# Nanobody edits against a putative Fis-like DNA-binding protein

The target is a putative Fis-like DNA-binding protein from a Halothiobacillaceae bacterium.

Target sequence: MPNEPLSKESETDSAALEAAECQQAVAEAVTNAVDMLWEVFEEDQSANLYALVIAQVERPLLARTMEHCNHNQTRAASYLGINRATLRKKLREYNLN

Starting nanobody, numbered sequentially like the target: QVQLQESGGGLVQAGGSLRLSCAASGSTFGIRRRGWYRQAPGKQRELLASITSSGRTRYADSVKDRFTISRDNAKNTVYLQINSLKPEDTAVYYCNSLEITKSYEILFYWGQGTQVTVSS

Predicted complex (target, then binder):
């Protein structure tokens, strides 16, 4: 049986572990956000939990993508997989423009 | 921006009572929750009581029979009535406000704190 170098398997394992850690970190952050906001919403009849939780994720997603794209809305929209008009509307909603 | 100012602390004998006040100034639209915390030397800051914009109150188990949170919306002020004080209640008491902005930012505001010292 051929043995691959530990460095190659380590690098592959590291990339896979980073991807899994990213997925778990986002899931845990959302879970924690819902739990922490539950007290605030208990008496609030607005049913805004979906919008509020999504905003906590979407705002940094849009902000960070715009930074990586040097504030080029066309490139950021392409990277995000949404049209330019949709991105512009979201940026305005979050006061990121 | 919201500014919070606590008052009403001081030295009190065990078994006594104090009423703490926390006045909010500035733009208070969007404040959804106000609370009282305390921190004794060497300990973590702990939540004691909270009141939401709809008026629902919550209390830590350690204080729920002795402490009462209330508010006066006309004065943008919340109060903490603290009764049957014990030396263990000695701490700096902080008020806090949670704002959710129209753009869904979650902001916390803290006062500078007021000292409560309970002597035997």
């Amino acid at each position: 049986m051929p043995n691959e170098p530990l460095s190659k398997e380590s690098e592959t394992d590291s990339a896979a572990l980073e991807a899994a850690e990213c997925q778990q970190a986002v899931a845990e952050a959302v879970t924690n956000a819902v739990d922490m906001l539950w007290e605030v919403f208990e008496e609030d009849q607005s049913a805004n939990l979906y919008a509020l939780v999504i905003a906590q994720v979407e705002r940094p997603l849009l902000a960070r993508t715009m930074e990586h794209c040097n504030h080029n809305q066309t490139r950021a929209a392409s990277y995000l997989g949404i049209n330019r008009a949709t991105l512009r509307k979201k940026l305005r909603e979050y006061n990121l423009n | 921006q919201v500014q919070l100012q606590e008052s009403g602390g001081g030295l009190v004998q065990a078994g006594g009572s104090l009423r703490l006040s926390c006045a909010a100034s500035g733009s208070t639209f969007g404040i959804r929750r106000r609370g009282w915390y305390r921190q004794a030397p060497g300990k973590q800051r702990e939540l004691l009581a909270s009141i939401t914009s709809s008026g629902r109150t919550r209390y830590a188990d350690s204080v729920k029979d002795r402490f009462t949170i209330s508010r006066d919306n006309a004065k943008n002020t919340v109060y903490l009535q603290i009764n049957s004080l014990k030396p263990e209640d000695t701490a700096v008491y902080y008020c806090n406000s949670l704002e959710i902005t129209k753009s869904y930012e979650i902001l916390f505001y803290w006062g500078q704190g007021t000292q409560v010292t309970v002597s035997s």

All structures and effects described here come from a model's prediction of the interface, and none was measured.

## T52->E/R56->K/I100->V/Y104->D

This mutant came out behind the starting design in the prediction, so the start remained the reference. The model could not place it reliably. In CDR2, T52 had hydrogen-bonded to target E43 and R56 had formed salt bridges with target E42 and E43, so a glutamate here may have been repelled. In CDR3, I100 had packed against target L52, and Y104 against target A51, L52 and A55, a nonpolar surface poorly suited to aspartate.

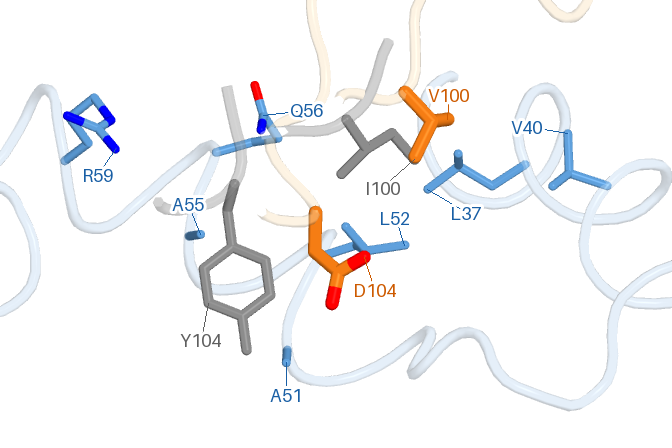
Y104->D and I100->V near target A51, L52, A55 and Q56, with old side chains gray, new ones orange and target residues blue. Each close-up shows one of several predicted models, with close polar atoms joined by dashes; a bond that most other predictions lack is treated as absent in the text.

## Y104->R/E105->R

The double arginine mutant outperformed the start in silico and became the reference. R104 gave up tyrosine's nonpolar packing, kept the backbone hydrogen bond to target Q56 and added a salt bridge with target E93. R105 lay against target R59 as glutamate had, despite the like charge. Binder L98 also gained contact with target M36 and L37. The new charge pair may have helped, but neither edit was tested alone.

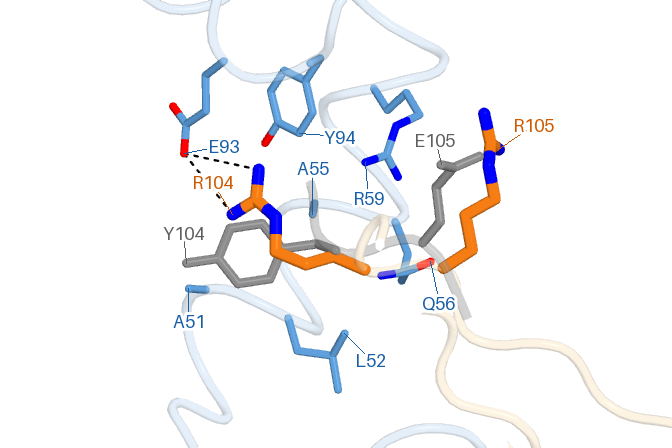
Y104->R and E105->R with target Q56, R59 and E93.

## S54->T/R56->S/R58->D/I100->F

These edits made the nanobody far less likely to bind, by the model, and left its position uncertain. S54 and R56 had contacted target E43, while R58 had paired with target E42. Removing both arginines and adding aspartate probably mismatched this acidic patch. Phenylalanine may also have crowded the site that I100 occupied against target L37 and L52.

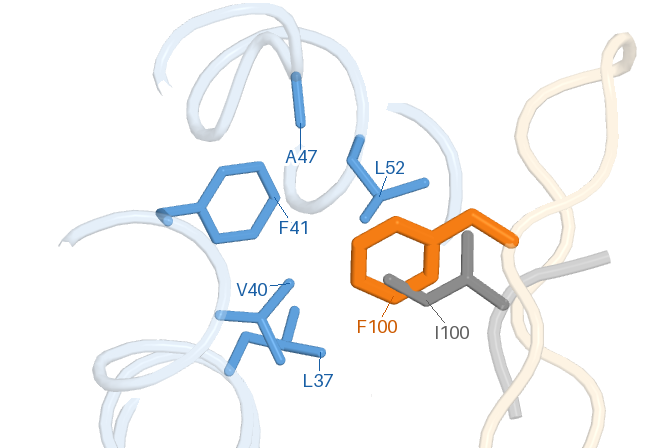
I100->F beside target L37, F41 and L52.

## I100->M/R105->K

This pair was predicted to weaken binding. M100 still touched target L37 but lost target L52, suggesting that the unbranched chain filled the site less well. K105 remained against target R59, although the neighboring backbone hydrogen bond from binder S103 to R59 disappeared. New contacts elsewhere with target M36 and E39 apparently did not compensate.

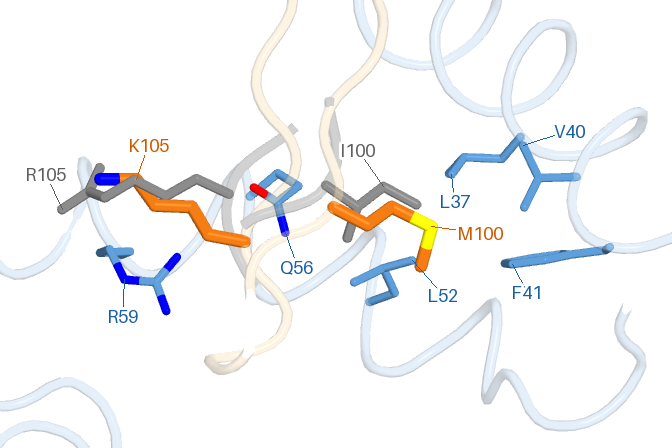
I100->M and R105->K with target L37, L52 and R59.

## S53->N/I106->H

The mutant underperformed badly in silico, with no dependable binding mode. S53 had only grazed target E43, whereas I106 had packed against target L37, L52 and Q56 and made a backbone hydrogen bond to Q56. A polar ring between the leucines was therefore the more plausible cause.

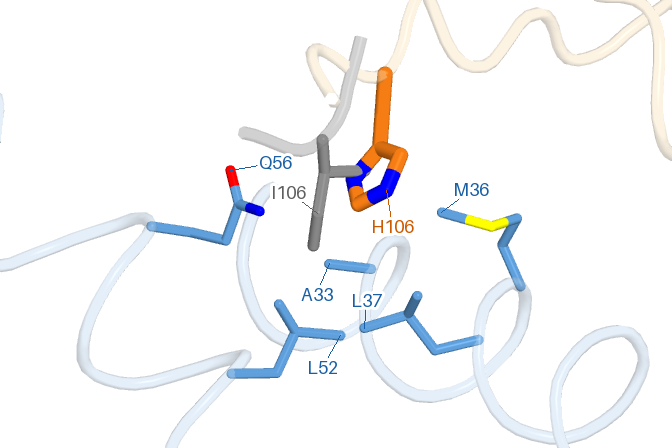
I106->H among target L37, L52 and Q56.

## R56->S/S103->D/R104->Y/I106->T

This combination fell far behind in the prediction, and the model settled on no clear complex. R56 had rested on target E43, and the backbone of S103 had bonded to target R59. Tyrosine could not reproduce the salt bridge from R104 to target E93, and threonine offered target L37 and L52 less nonpolar surface than I106. The individual costs could not be separated.

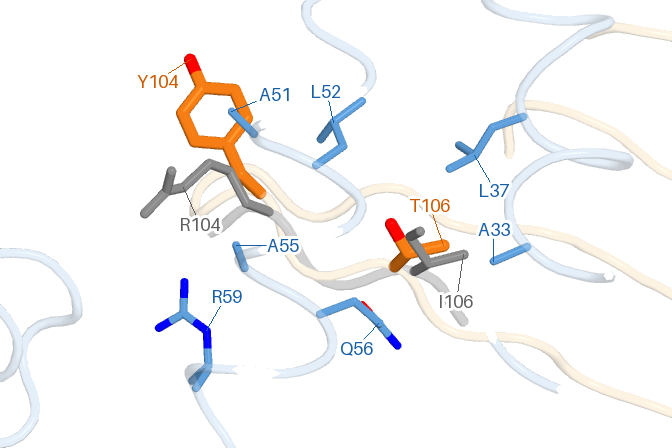
R104->Y and I106->T near target L37, L52, A55 and Q56.

## L98->Y/R105->L

The model judged this mutant much less likely to bind and could not dock it convincingly. L98 had sat against target M36 and L37, where tyrosine may have been too bulky. The other edit removed a like charge beside target R59, but any benefit from that was not apparent.

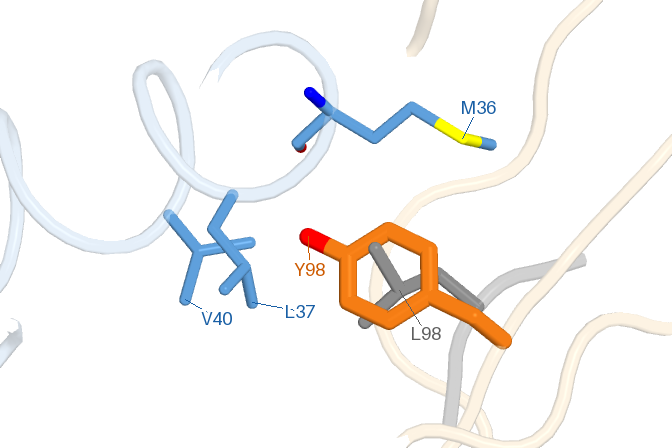
L98->Y, overlaid on the reference pose, with target M36, L37 and V40.

## R33->L/R58->K

The prediction was essentially unchanged, and the reference was kept. In CDR1, R33 had packed on target M36 and formed a salt bridge with target E39, while leucine only brushed them. K58 paired with E39 in place of arginine's partner, target E42, which may have made up for the loss.

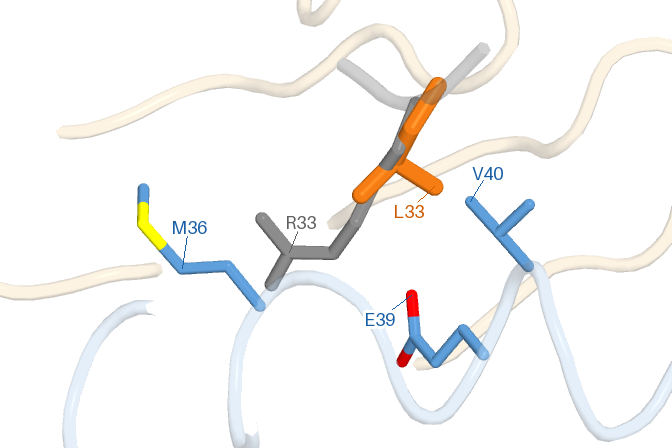
R33->L facing target M36, E39 and V40.

## N96->W/I100->Y

Introducing these two aromatics was predicted to weaken binding greatly, and no trustworthy pose emerged. N96 had made only glancing contact with target M36, while I100 had packed against target L37 and L52. As with phenylalanine, a ring at 100 may not have fitted, though tryptophan could also have interfered.

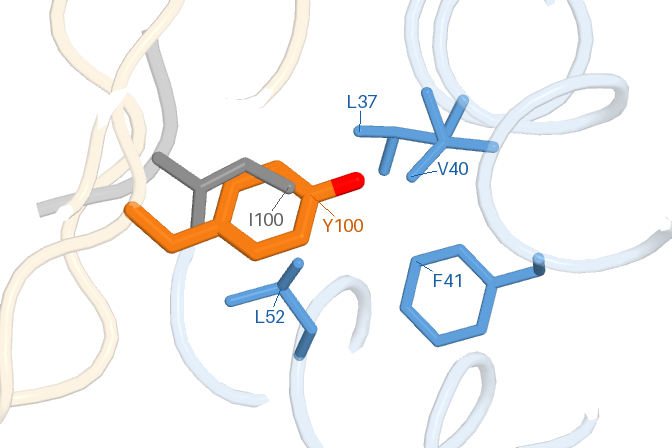
I100->Y beside target L37, V40, F41 and L52.

## T52->H/I100->V

This mutant underperformed the reference in silico, and its placement was unreliable. T52 had fitted against target E39 and E43, hydrogen-bonding to the latter, an arrangement that the larger histidine might not preserve. Valine, one carbon shorter than isoleucine, may have reached target L37 and L52 less well.

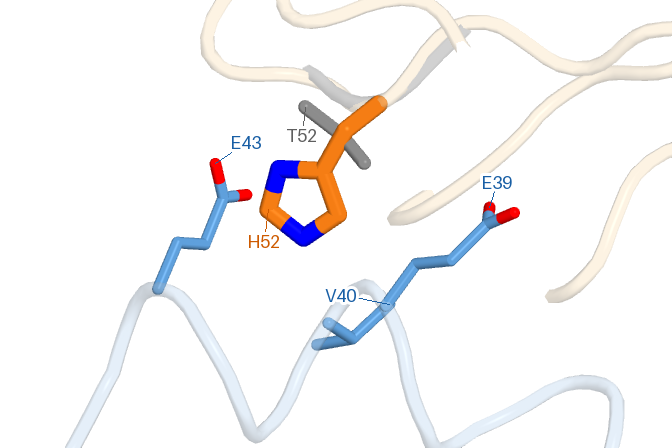
T52->H, overlaid on the reference pose, with target E39, V40 and E43.

## R58->Y/L98->K

The pair came out far behind in the prediction, without a well-defined complex. Tyrosine removed the charge that R58 had offered target E42. Lysine put a charge where L98 had covered target M36 and L37, and burying it against nonpolar side chains would probably be costly.

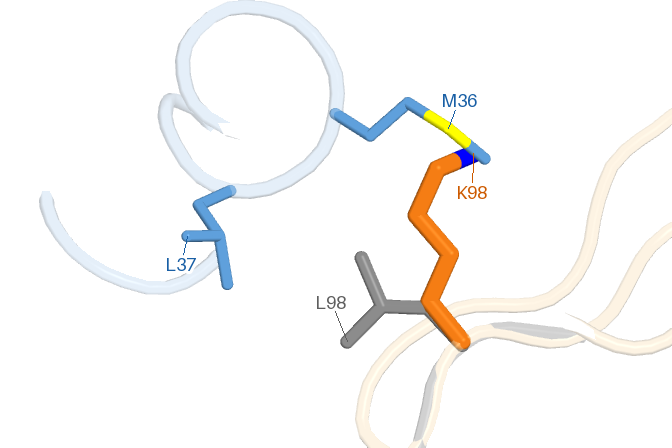
L98->K, overlaid on the reference pose, with target M36 and L37.

## R58->K/R104->A

This mutant ran about level with the reference in silico and was not carried forward. K58 still packed on target E39 but made no salt bridge with target E42. A104 lost the bridge to target E93 while retaining the backbone hydrogen bond to target Q56. Neither charge pair therefore seemed essential in this background.

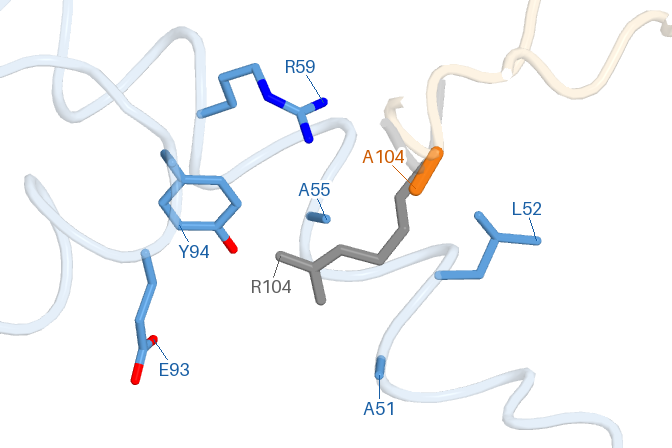
R104->A near target A51, L52, A55 and E93.

## R33->N/I100->L

These edits left the nanobody less likely to bind, by the model. N33 hydrogen-bonded to the backbone of target M36 and packed on M36 and V40, but lost arginine's salt bridge with target E39. Binder S50 also lost its hydrogen bond to E39, although binder R56 gained a bridge there. L100 kept both target leucines, L37 and L52. The contacts did not clearly explain the decline.

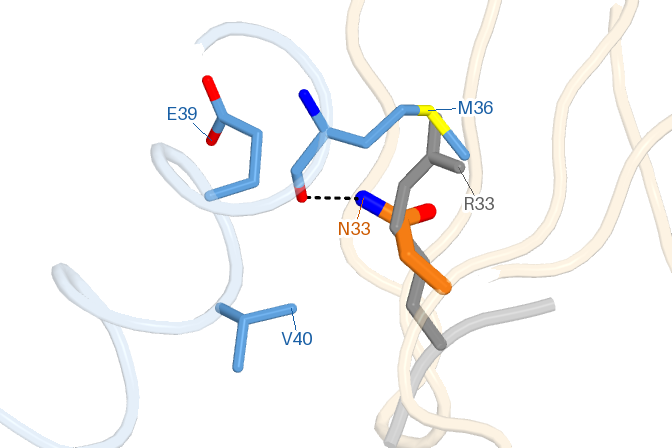
R33->N with target M36, E39 and V40.

## S53->N/F108->L

This mutant came out ahead in the prediction and became the reference. N53 skimmed target E43 just as serine had. L108 kept phenylalanine's contact with target M36 but lost target A33, while binder R104 gained packing on target A55. The smaller side chain may have let CDR3 settle better. The tolerance of N53 here also pointed to H106 as the earlier liability.

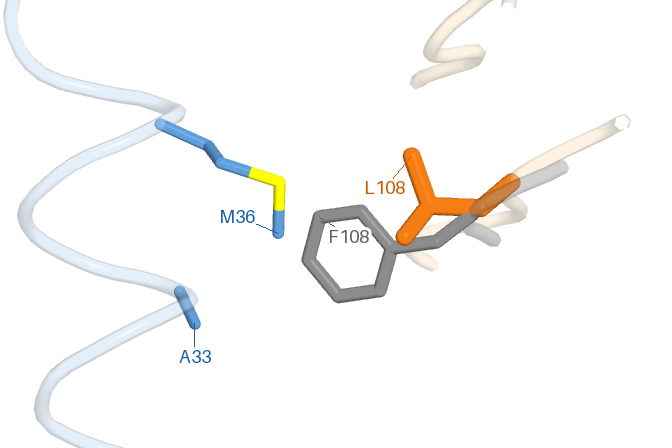
F108->L beside target A33 and M36.

## R33->K/S103->D

The two edits were predicted to strengthen binding, and both entered the reference. K33 preserved the salt bridge with target E39 and added a hydrogen bond to the backbone of target M36. D103 kept serine's backbone bond to target R59, whose positive charge may suit a nearby acid. Binder R104 also gained packing on target A51 and L52 and a backbone bond to R59.

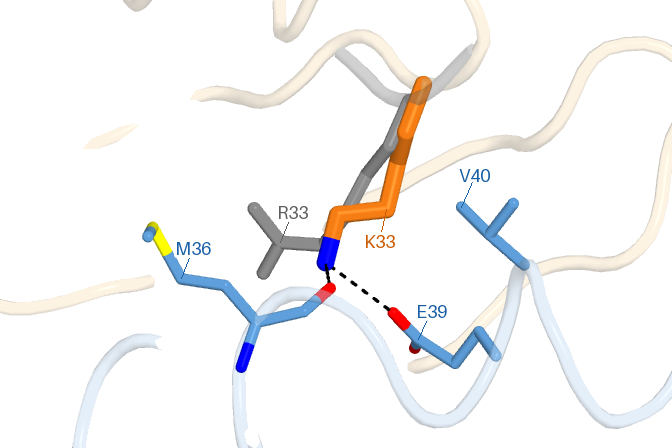
R33->K with target M36, E39 and V40.

## D103->S/R104->N

The mutant fell behind the reference in the prediction. S103 maintained the backbone bond to target R59. N104 retained target L52 and Q56 but lost arginine's contacts with target A51, A55, R59 and E93. Since alanine had been tolerated earlier, the lost salt bridge alone was an unconvincing explanation. The polar amide or the reversion at 103 may have contributed.

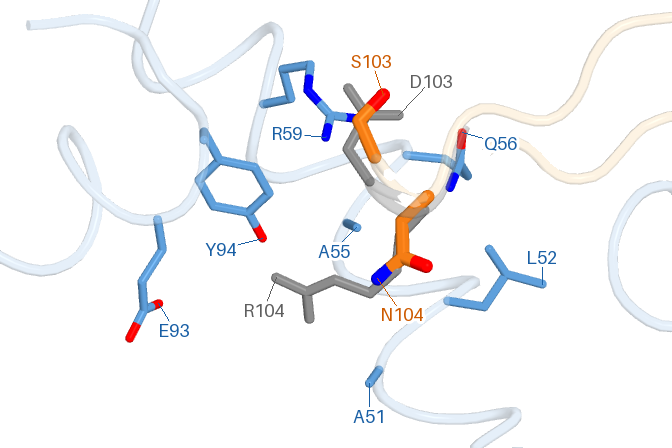
R104->N and D103->S near target L52, Q56, R59 and E93.

## S54->N/I100->L

Predicted binding stayed about the same, so the reference stood. N54 exchanged serine's hydrogen bond to target E43 for packing on that residue. L100 again matched isoleucine's contacts with target L37 and L52, suggesting that a branched side chain of this size was acceptable.

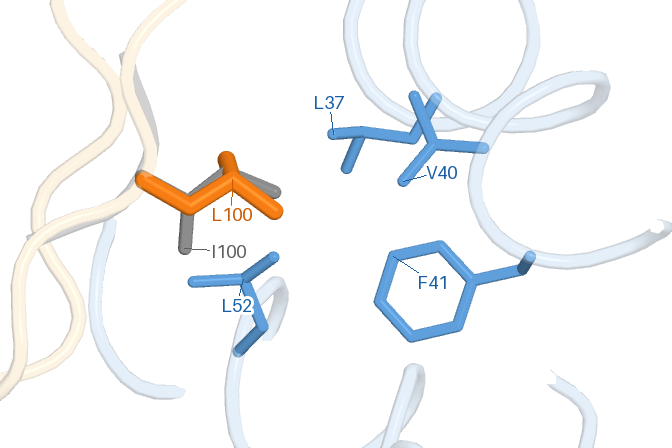
I100->L among target L37, V40, F41 and L52.

## K33->L/R105->E

This pair underperformed by a wide margin in silico. L33 lost lysine's bonds to target M36 and E39. E105 made only slight contact with target R59 despite the opposite charge, and binder R104 lost its backbone bond to R59. Leucine at 33 had been tolerated alongside K58, so the drop may have reflected the absence of that partner, a disturbed CDR3, or both.

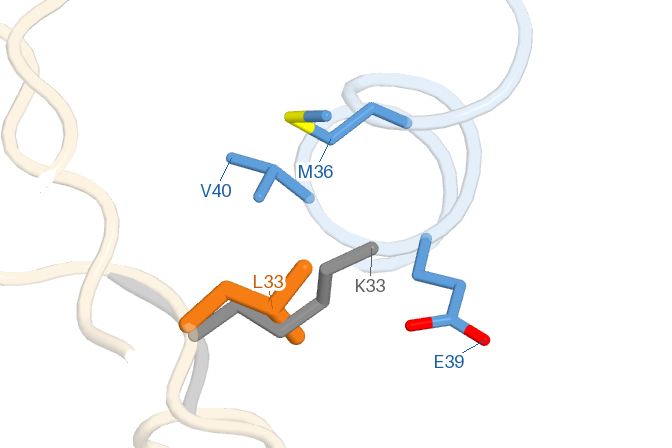
K33->L facing target M36, E39 and V40.

## R32->K/S54->L/R58->K/L98->I

With these edits the nanobody was more likely to bind, by the model, and the mutant became the reference. K32 stayed on target V40 but lost the salt bridge with target D44. L54 packed on target E43 instead of hydrogen-bonding to it. K58 kept the bridge that R58 had by then formed with target E39, and I98 retained target M36 and L37.

Elsewhere, binder K33 gained packing on target V40, while binder S50 and R56 lost contacts with target E39 and E42, respectively. Better shape matching may have outweighed the lost polar bonds, but the contacts singled out no edit.

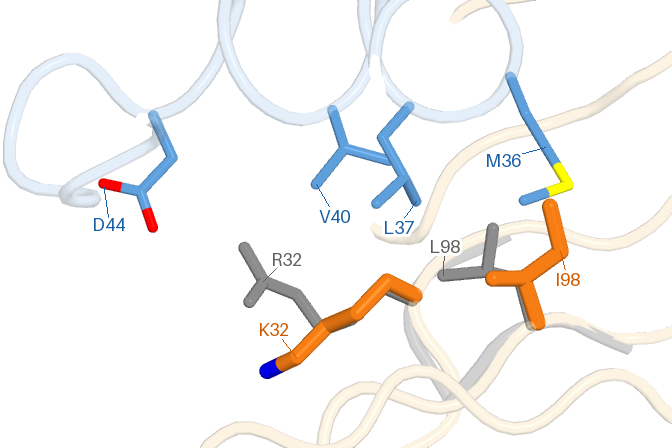
L98->I and R32->K with target M36, L37, V40 and D44.

## Final design

The best design overall carried R32->K/R33->K/S53->N/S54->L/R58->K/L98->I/S103->D/Y104->R/E105->R/F108->L. It came out far ahead of the start in the prediction, with moderate confidence in its modelled interface.

Final sequence: QVQLQESGGGLVQAGGSLRLSCAASGSTFGIKKRGWYRQAPGKQRELLASITNLGRTKYADSVKDRFTISRDNAKNTVYLQINSLKPEDTAVYYCNSIEITKDRRILLYWGQGTQVTVSS

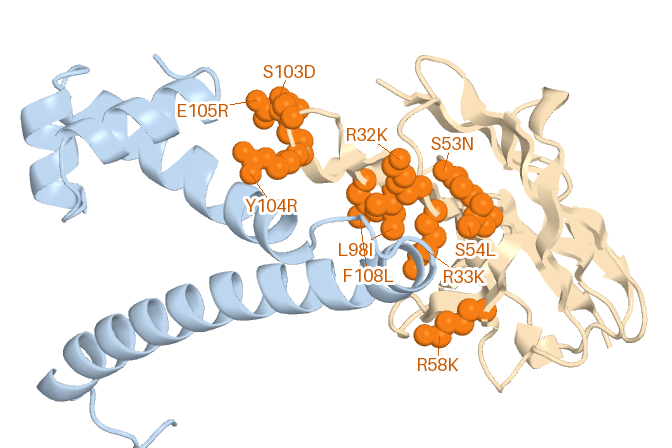
The whole final complex, with the target pale blue, the binder pale orange and side chains that differ from the start as orange spheres.

## What this target wants from a binder

The predictions favor medium-sized, branched aliphatic side chains in CDR3 against target M36, L37, F41 and L52. Binder I98, I100, I106 and L108 supplied these, and leucine also served at 98 and 100. Mutants with aromatics at 98 or 100, lysine at 98, or polar residues at 106 all fared much worse, though always alongside other edits.

Facing target E39, E42 and E43, the predictions favor positive charge at binder 33, 56 and 58, with a small hydrogen-bonding threonine at 52. Some individual salt bridges were dispensable, but mutants that added an acid at 52 or 58 lost ground.

At target Q56 and R59, the model favors keeping the backbone hydrogen bonds from binder 103, 104 and 106. The preferred stretch was D103, R104 and R105, with R104 also reaching target E93. Charge matching alone was a poor guide here, since both pairs of edits that compared arginine with glutamate at 105 favored the design with arginine beside target R59.